# Antibody mutations against a bacterial transcriptional regulator

Target, a bacterial transcriptional regulator: MTGSAVSKRIGKRIRQIRGGKSISQEDLAGDAGLNRAYVGYIERGERNPSTETLARIAKALKVPLQKLFE

Starting antibody Fv, numbered sequentially along each chain: VH: EVKLVESGGGLVAPGGSLKLSCAASGFTFSTYQMSWVRQTPEKRLEWVAYIARNSDDIYYPDTVKGRFTISRDNAKNTLYLQMSSLKSEDTAIYYCIRYKNHFDYWGQGTTLTVSS VL: DVLMTQTPLSLPVSLGDQASISCRSSQTLEDDDGKIRLEWYLQKPGQSPKLLIYRASNRYSGVPDRFSGSGSGTDFTLKISRVEAEDLGVYYCFQILEYPFTFGGGTKLEIK

The two are predicted to dock like this:
Amino acid sequence: MTGSAVSKRIGKRIRQIRGGKSISQEDLAGDAGLNRAYVGYIERGERNPSTETLARIAKALKVPLQKLFE
Amino acid sequence: EVKLVESGGGLVAPGGSLKLSCAASGFTFSTYQMSWVRQTPEKRLEWVAYIARNSDDIYYPDTVKGRFTISRDNAKNTLYLQMSSLKSEDTAIYYCIRYKNHFDYWGQGTTLTVSS
Amino acid sequence: DVLMTQTPLSLPVSLGDQASISCRSSQTLEDDDGKIRLEWYLQKPGQSPKLLIYRASNRYSGVPDRFSGSGSGTDFTLKISRVEAEDLGVYYCFQILEYPFTFGGGTKLEIK
Repeated sequence: MTGSAVSKRIGKRIRQIRGGKSISQEDLAGDAGLNRAYVGYIERGERNPSTETLARIAKALKVPLQKLFE
Repeated sequence: EVKLVESGGGLVAPGGSLKLSCAASGFTFSTYQMSWVRQTPEKRLEWVAYIARNSDDIYYPDTVKGRFTISRDNAKNTLYLQMSSLKSEDTAIYYCIRYKNHFDYWGQGTTLTVSS
Repeated sequence: DVLMTQTPLSLPVSLGDQASISCRSSQTLEDDDGKIRLEWYLQKPGQSPKLLIYRASNRYSGVPDRFSGSGSGTDFTLKISRVEAEDLGVYYCFQILEYPFTFGGGTKLEIK
């Protein structure tokens, strides 16, 4: 599965928020209950995650879900 | 004490089906990602299935994709592997493994033999 | 797929010797944060594998300090400073950088 422009934008936003909070990819994955490899694919726009997956990521980042779409 | 106990292995003819179970205890199962890894008679290890804690991310390598289905029941603390269209190369010891940032506990294994 | 190659296939030792086991990957194992996604396992006779080292160099809880892991890029080493009888078995390296996660072929540590 290749990423779309929307998937790439969401992934970039996740990485920006995570970086701003000094959270490693591994720690984000652990808090969200996901594999680090999968979080890497999401951040690079290589996977199109479900809304449930995005909600778990937003919760782990301690931001509202809509923040991931900005 | 962490325990992962696999069951359901046995002898199956080629083309057959079998379902493995893994009973978890001694830790909070619902917070761990889970995998199945198999060990062939030649002692090679192969990762064959992965499932996230809420079942919202699942992965299979091509060698088993379409034939194996991983699932979990967090209320019963149980991991499953449904196998179909079995081949002789599926003969192996199947291990249930937990993951949180690294794969830190393996069960004792259950043996599948696929033989005509 | 990431190919993992272990050498040697068999490593005969005397108790008290230093042992060194090599693992080579077909691509770098560094993730997006620069962490190395390599694990080492020991499978003692009749047992399931047990985790020894994660992220190439970190000893898992309860693993004696005679075990050490090192390496970067595509070349990784597990060292045992003084082999004890309980260290005998088959050692595996395992990459968890990319799906499908893949193992090395194993190195059997055995008495001369």

All structures and binding outcomes here are computed predictions; none comes from an experiment.

## Heavy CDR3 and light CDR1

Heavy Tyr99 packs against target Asn35. Before I order heavy Y99R, tell me: does it hurt binding?

Prediction: No, it is essentially neutral. Arginine hydrogen-bonds to Asn35, apparently an even trade for the packing. The starting design stays the reference, which changes only when a candidate beats it.

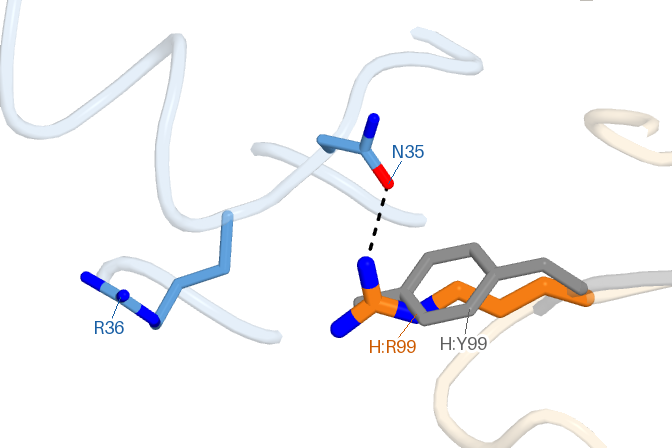
Heavy Y99R beside target Asn35 and Arg36, with the old side chain gray, the new one orange and target residues blue. Here and below, any dashes link polar atoms that lie close in one sampled model; the discussion ignores those that don't recur across predictions.

Light Asp32 hydrogen-bonds to target Gln25 and forms a salt bridge with target Arg44. How does light D32T look for binding?

Prediction: Very poor; binding deteriorates sharply. The candidate has no reliable pose, perhaps because neutral threonine cannot keep the salt bridge.

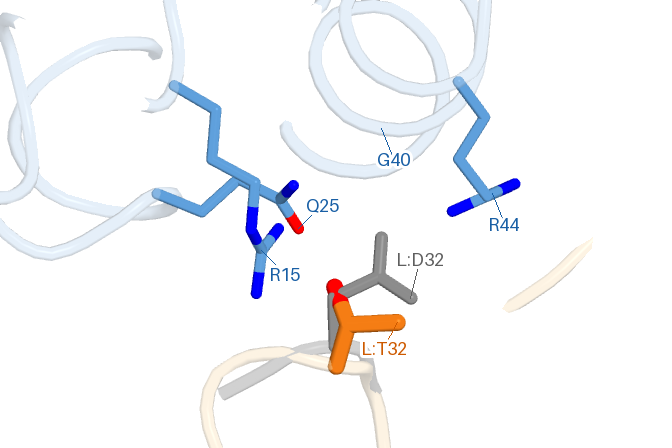
Light D32T overlaid on the reference pose, near target Gln25 and Arg44.

Next door, light Asp31 lies against target Arg36 and pairs with its charge. Would you expect light D31R to loosen the antibody's hold?

Prediction: Yes, it loosens greatly. No dependable pose emerges, and facing one arginine with another probably turns attraction into repulsion.

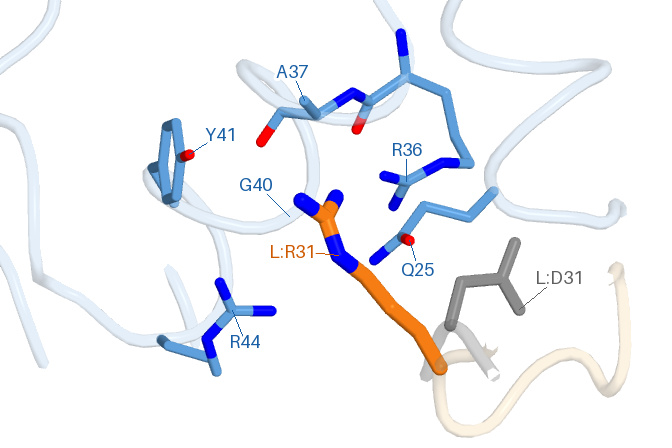
Light D31R overlaid on the reference pose, near target Arg36 and Arg44.

Return to light Asp32 and its bonds to target Gln25 and Arg44. Does light D32Y hurt binding?

Prediction: Yes, binding suffers badly, and the placement is uncertain. Tyrosine, like threonine, offers a hydroxyl but no charge, suggesting that polarity alone is insufficient.

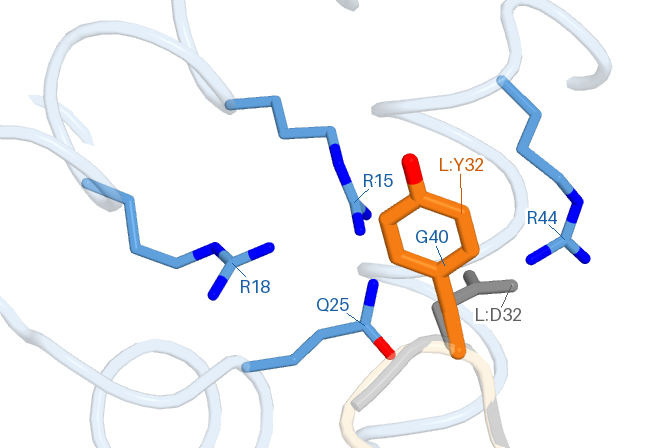
Light D32Y overlaid on the reference pose, near target Gln25 and Arg44.

Light D31E lengthens the acid that pairs with target Arg36. How does it look?

Prediction: Very poor; binding falls steeply, with no trustworthy pose. The charge is preserved, so aspartate's shorter reach probably matters too.

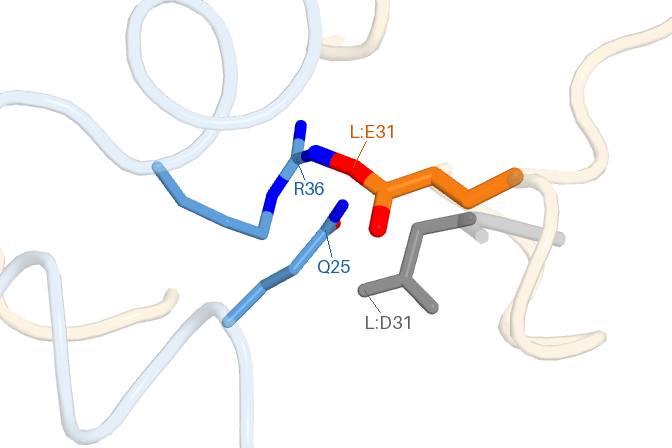
Light D31E near target Gln25 and Arg36.

Heavy Asn101, in CDR3, rests on target Glu26. Would you expect heavy N101P to loosen the hold?

Prediction: No, the hold is about the same. Proline also packs on Glu26, so this contact seems not to require an amide.

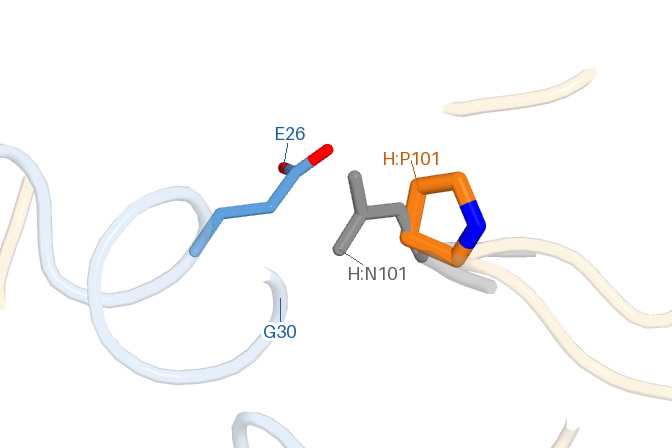
Heavy N101P near target Glu26 and Gly30.

## Around target Gly33 to Tyr41

Heavy Ala52, in CDR2, only grazes target Gly33. Before I order heavy A52L, does it hurt binding?

Prediction: No, it is essentially neutral. Leucine reaches target Leu34 and Tyr38, but light Phe101 loses its packing on target Asn35, which may cancel the benefit.

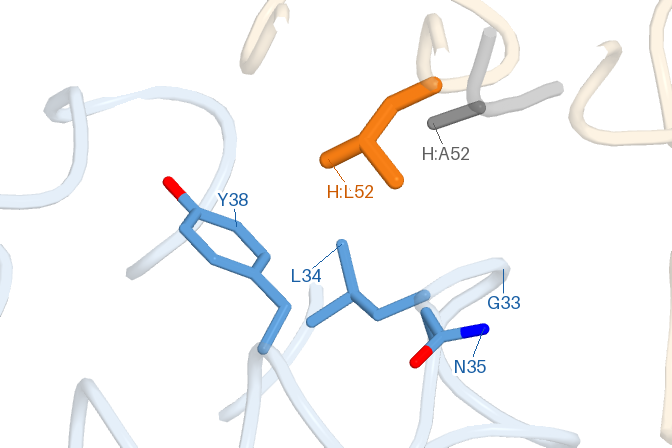
Heavy A52L near target Gly33, Leu34, Asn35 and Tyr38.

Heavy Ala52 skims target Gly33, light Asp32 binds target Gln25 and Arg44, and light Arg55 pairs with target Glu26. How does heavy A52P + light D32F + light R55T look?

Prediction: Very poor; binding deteriorates severely, with no settled pose. Losing Asp32 is a plausible cause given the earlier candidates, but the mutations cannot be separated.

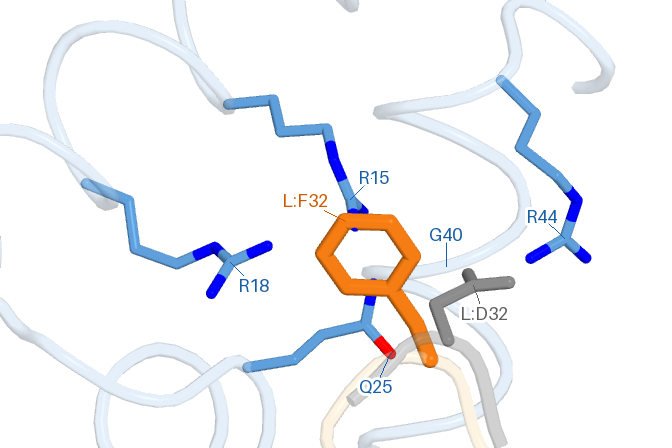
Light D32F overlaid on the reference pose, near target Gln25 and Arg44.

Light Phe101, in CDR3, covers target Asn35 and Ala37. Would you expect light F101V to loosen the hold?

Prediction: No, the hold barely changes. Valine makes no lasting target contact, and heavy Asp56 loses its hydrogen bond to target Thr53, among other shifts. A new backbone hydrogen bond from light Ile96 to target Arg36 may help compensate.

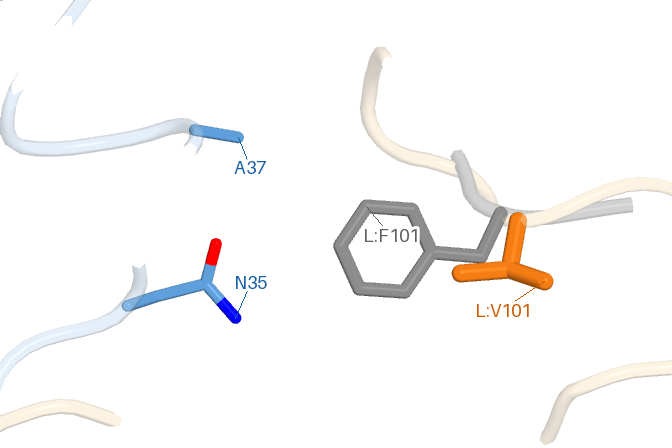
Light F101V near target Asn35 and Ala37.

Heavy Ala52 brushes target Gly33. Heavy Arg53 packs on that glycine, hydrogen-bonds to the backbone of target Asp31 and lies near target Arg56. Light Glu98 hydrogen-bonds to target Tyr41. Does heavy A52L + heavy R53Q + light E98Y hurt binding?

Prediction: Yes, binding suffers heavily, and no convincing pose appears. A52L is tolerated alone, which points to the other mutations or to the combination.

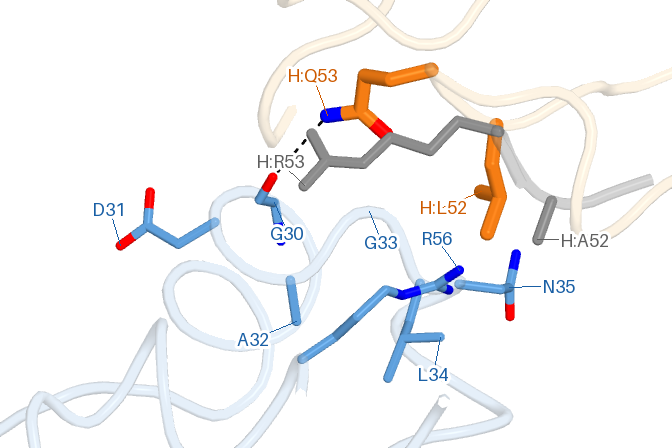
Heavy R53Q + A52L near target Asp31, Gly33, Leu34 and Arg56.

Consider light Asp31 again, paired with target Arg36. How does light D31T look?

Prediction: Very poor; binding drops sharply, and the pose is unresolved. Threonine is compact but uncharged, so small size alone seems inadequate.

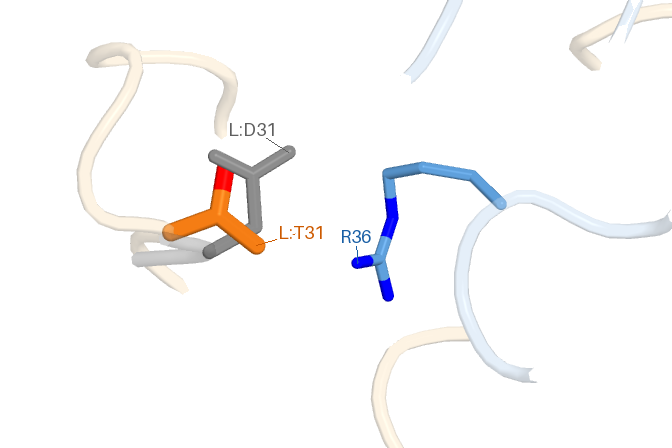
Light D31T overlaid on the reference pose, beside target Arg36.

Heavy Gln33, in CDR1, packs along target Gly33 to Asn35 and hydrogen-bonds to the backbone of Leu34 and Asn35. Heavy Arg53 touches target Asp31 and Gly33, and heavy Asp57 lies on target Tyr38. Would you expect heavy Q33E + R53D + D57S to loosen the hold?

Prediction: Yes, it loosens, and the pose is uncertain. Glutamate lacks glutamine's hydrogen-bond donor, which could matter against backbone, but no single mutation can be blamed.

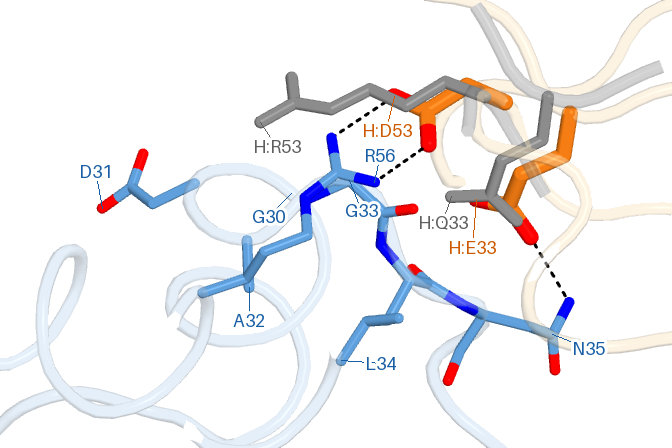
Heavy Q33E + R53D near target Asp31, Gly33, Leu34, Asn35 and Arg56.

Light D31F puts an aromatic ring in place of the acid facing target Arg36. Before I order it, does it hurt binding?

Prediction: Yes, binding suffers greatly, with no credible pose. Rings can stack on arginine, but here that apparently cannot replace a short acid.

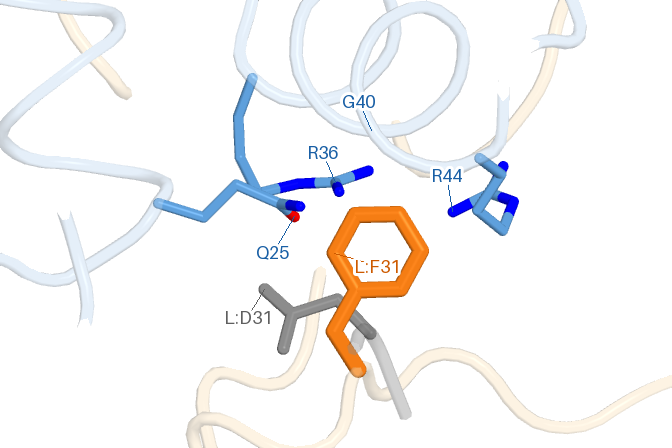
Light D31F overlaid on the reference pose, near target Gln25 and Arg36.

## Heavy CDR2 and the neighboring loops

Heavy Arg53 contacts target Gly33 and the backbone of target Asp31, close to the like charge of target Arg56. How does heavy R53T look?

Prediction: Promising: binding improves, and this candidate becomes the reference. Threonine keeps the packing on Gly33, forms hydrogen bonds to its backbone, including one from its own backbone, and hydrogen-bonds to Arg56. Relief of repulsion and a closer fit probably both contribute. Glutamine and aspartate also remove the positive charge, but appear only in combinations, so they give no clean comparison.

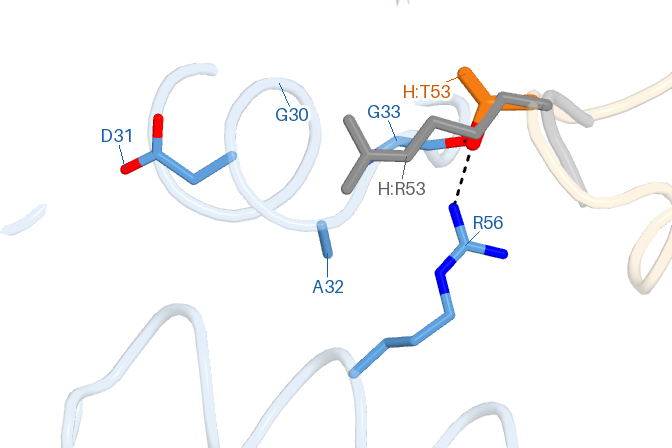
Heavy R53T near target Asp31, Gly33 and Arg56.

Heavy Gln33 bonds to the backbone of target Leu34 and Asn35, heavy Asp56 binds target Thr53 and Arg56, and light Asp31 pairs with target Arg36. Would you expect heavy Q33H + heavy D56S + light D31Q to loosen the hold?

Prediction: Yes, it loosens greatly, leaving no reliable pose. Both acids and their salt bridges are removed. Losing light Asp31 might suffice, although its share is not isolated.

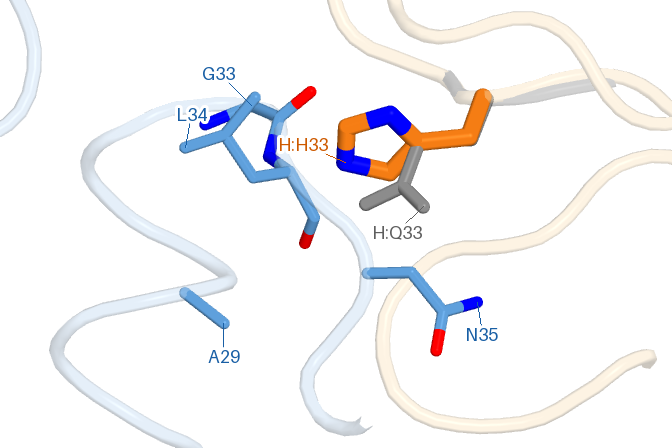
Heavy Q33H overlaid on the reference pose, near target Gly33, Leu34 and Asn35.

Heavy Asn54 packs against target Arg56. Does heavy N54Y hurt binding?

Prediction: No, it actually helps, and the mutation joins R53T in the reference. Tyrosine still packs on Arg56, while heavy Thr53 loses its hydrogen bond to that residue. A broad aromatic face may suit arginine's flat, charged end better than a small amide does.

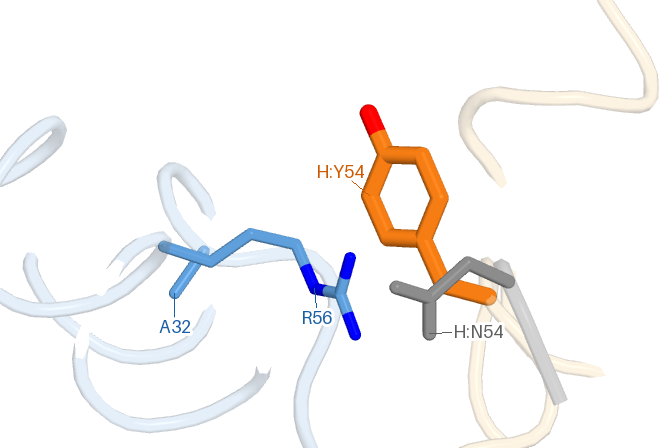
Heavy N54Y near target Ala32 and Arg56.

Heavy Ala52 grazes target Gly33 and Leu34, heavy Asn101 now both packs on and hydrogen-bonds to target Glu26, and heavy Phe103 has no persistent target contact. How does heavy A52S + N101H + F103L look?

Prediction: Promising: binding improves, and all these mutations enter the reference. Serine still only grazes the target, histidine packs on Glu26 without the hydrogen bond, and leucine makes no stable contact. Light Arg55 also loses its salt bridge to Glu26. The contacts do not explain the gain, and no mutation can be credited alone.

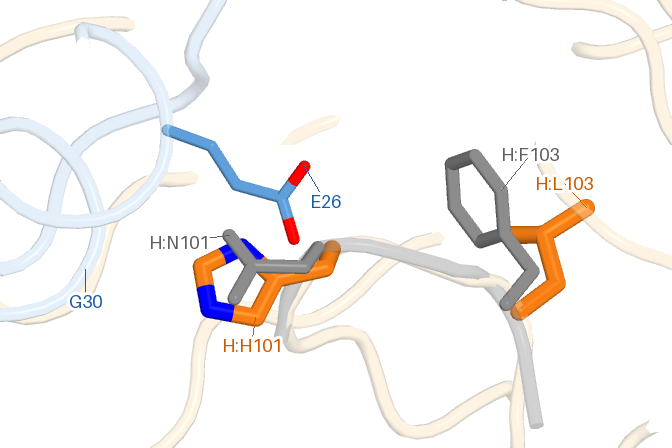
Heavy N101H + F103L, shown with target Glu26 and Gly30.

Heavy Tyr54 lies against target Arg56. Would you expect heavy Y54D to loosen the hold?

Prediction: Yes, it loosens, so tyrosine stays. Aspartate packs on Arg56 and forms a salt bridge with it, but heavy Asp56 loses its own bridge to that arginine. Heavy Thr53 regains its bond to Arg56 while losing its hydrogen bonds to target Gly33. The new acid seems to compete with its neighbor and unsettle the loop.

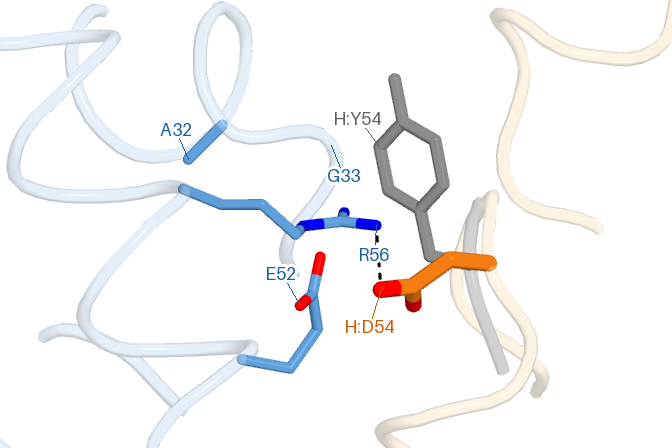
Heavy Y54D near target Gly33, Glu52 and Arg56.

## What the target wants

The best design carries heavy A52S + R53T + N54Y + N101H + F103L and an unchanged light chain. It is predicted to bind far better than the start, with a confidently modelled interface.

Final sequence: VH: EVKLVESGGGLVAPGGSLKLSCAASGFTFSTYQMSWVRQTPEKRLEWVAYISTYSDDIYYPDTVKGRFTISRDNAKNTLYLQMSSLKSEDTAIYYCIRYKHHLDYWGQGTTLTVSS VL: DVLMTQTPLSLPVSLGDQASISCRSSQTLEDDDGKIRLEWYLQKPGQSPKLLIYRASNRYSGVPDRFSGSGSGTDFTLKISRVEAEDLGVYYCFQILEYPFTFGGGTKLEIK

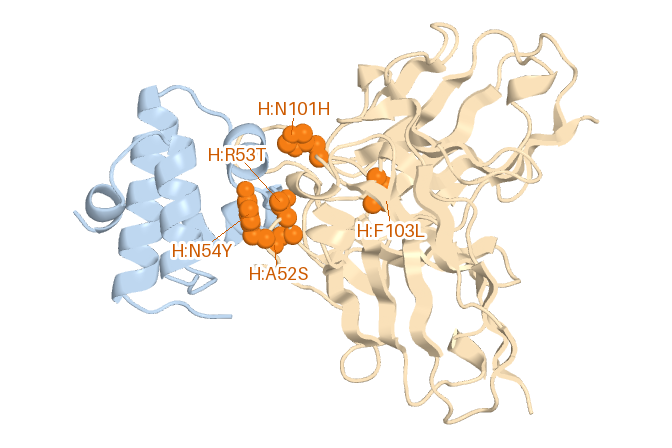
The final complex, with the target pale blue, the antibody pale orange and the mutated side chains as orange spheres.

The predictions favor keeping aspartate at light positions 31 and 32, facing target Arg36 and Arg44. Every replacement tried fares much worse, even glutamate at 31. Light Asp33 and Arg37 add salt bridges to target Arg18 and Glu26, though neither is tested.

In heavy CDR2, the predictions favor a small polar threonine at 53 against target Gly33 and an aromatic tyrosine at 54 against target Arg56, with heavy Asp56 supplying the salt bridge. They disfavor arginine at 53 and an extra acid at 54.

Heavy Gln33 and Tyr50 hydrogen-bond to the target backbone around Asn35, and light CDR3 uses its own backbone to bond to target Arg36 and Tyr41. These contacts look worth preserving, though their individual value is not established. Heavy positions 52, 99 and 101 and light position 101 appear more tolerant, so the predictions favor exploring there while leaving the light CDR1 aspartates intact.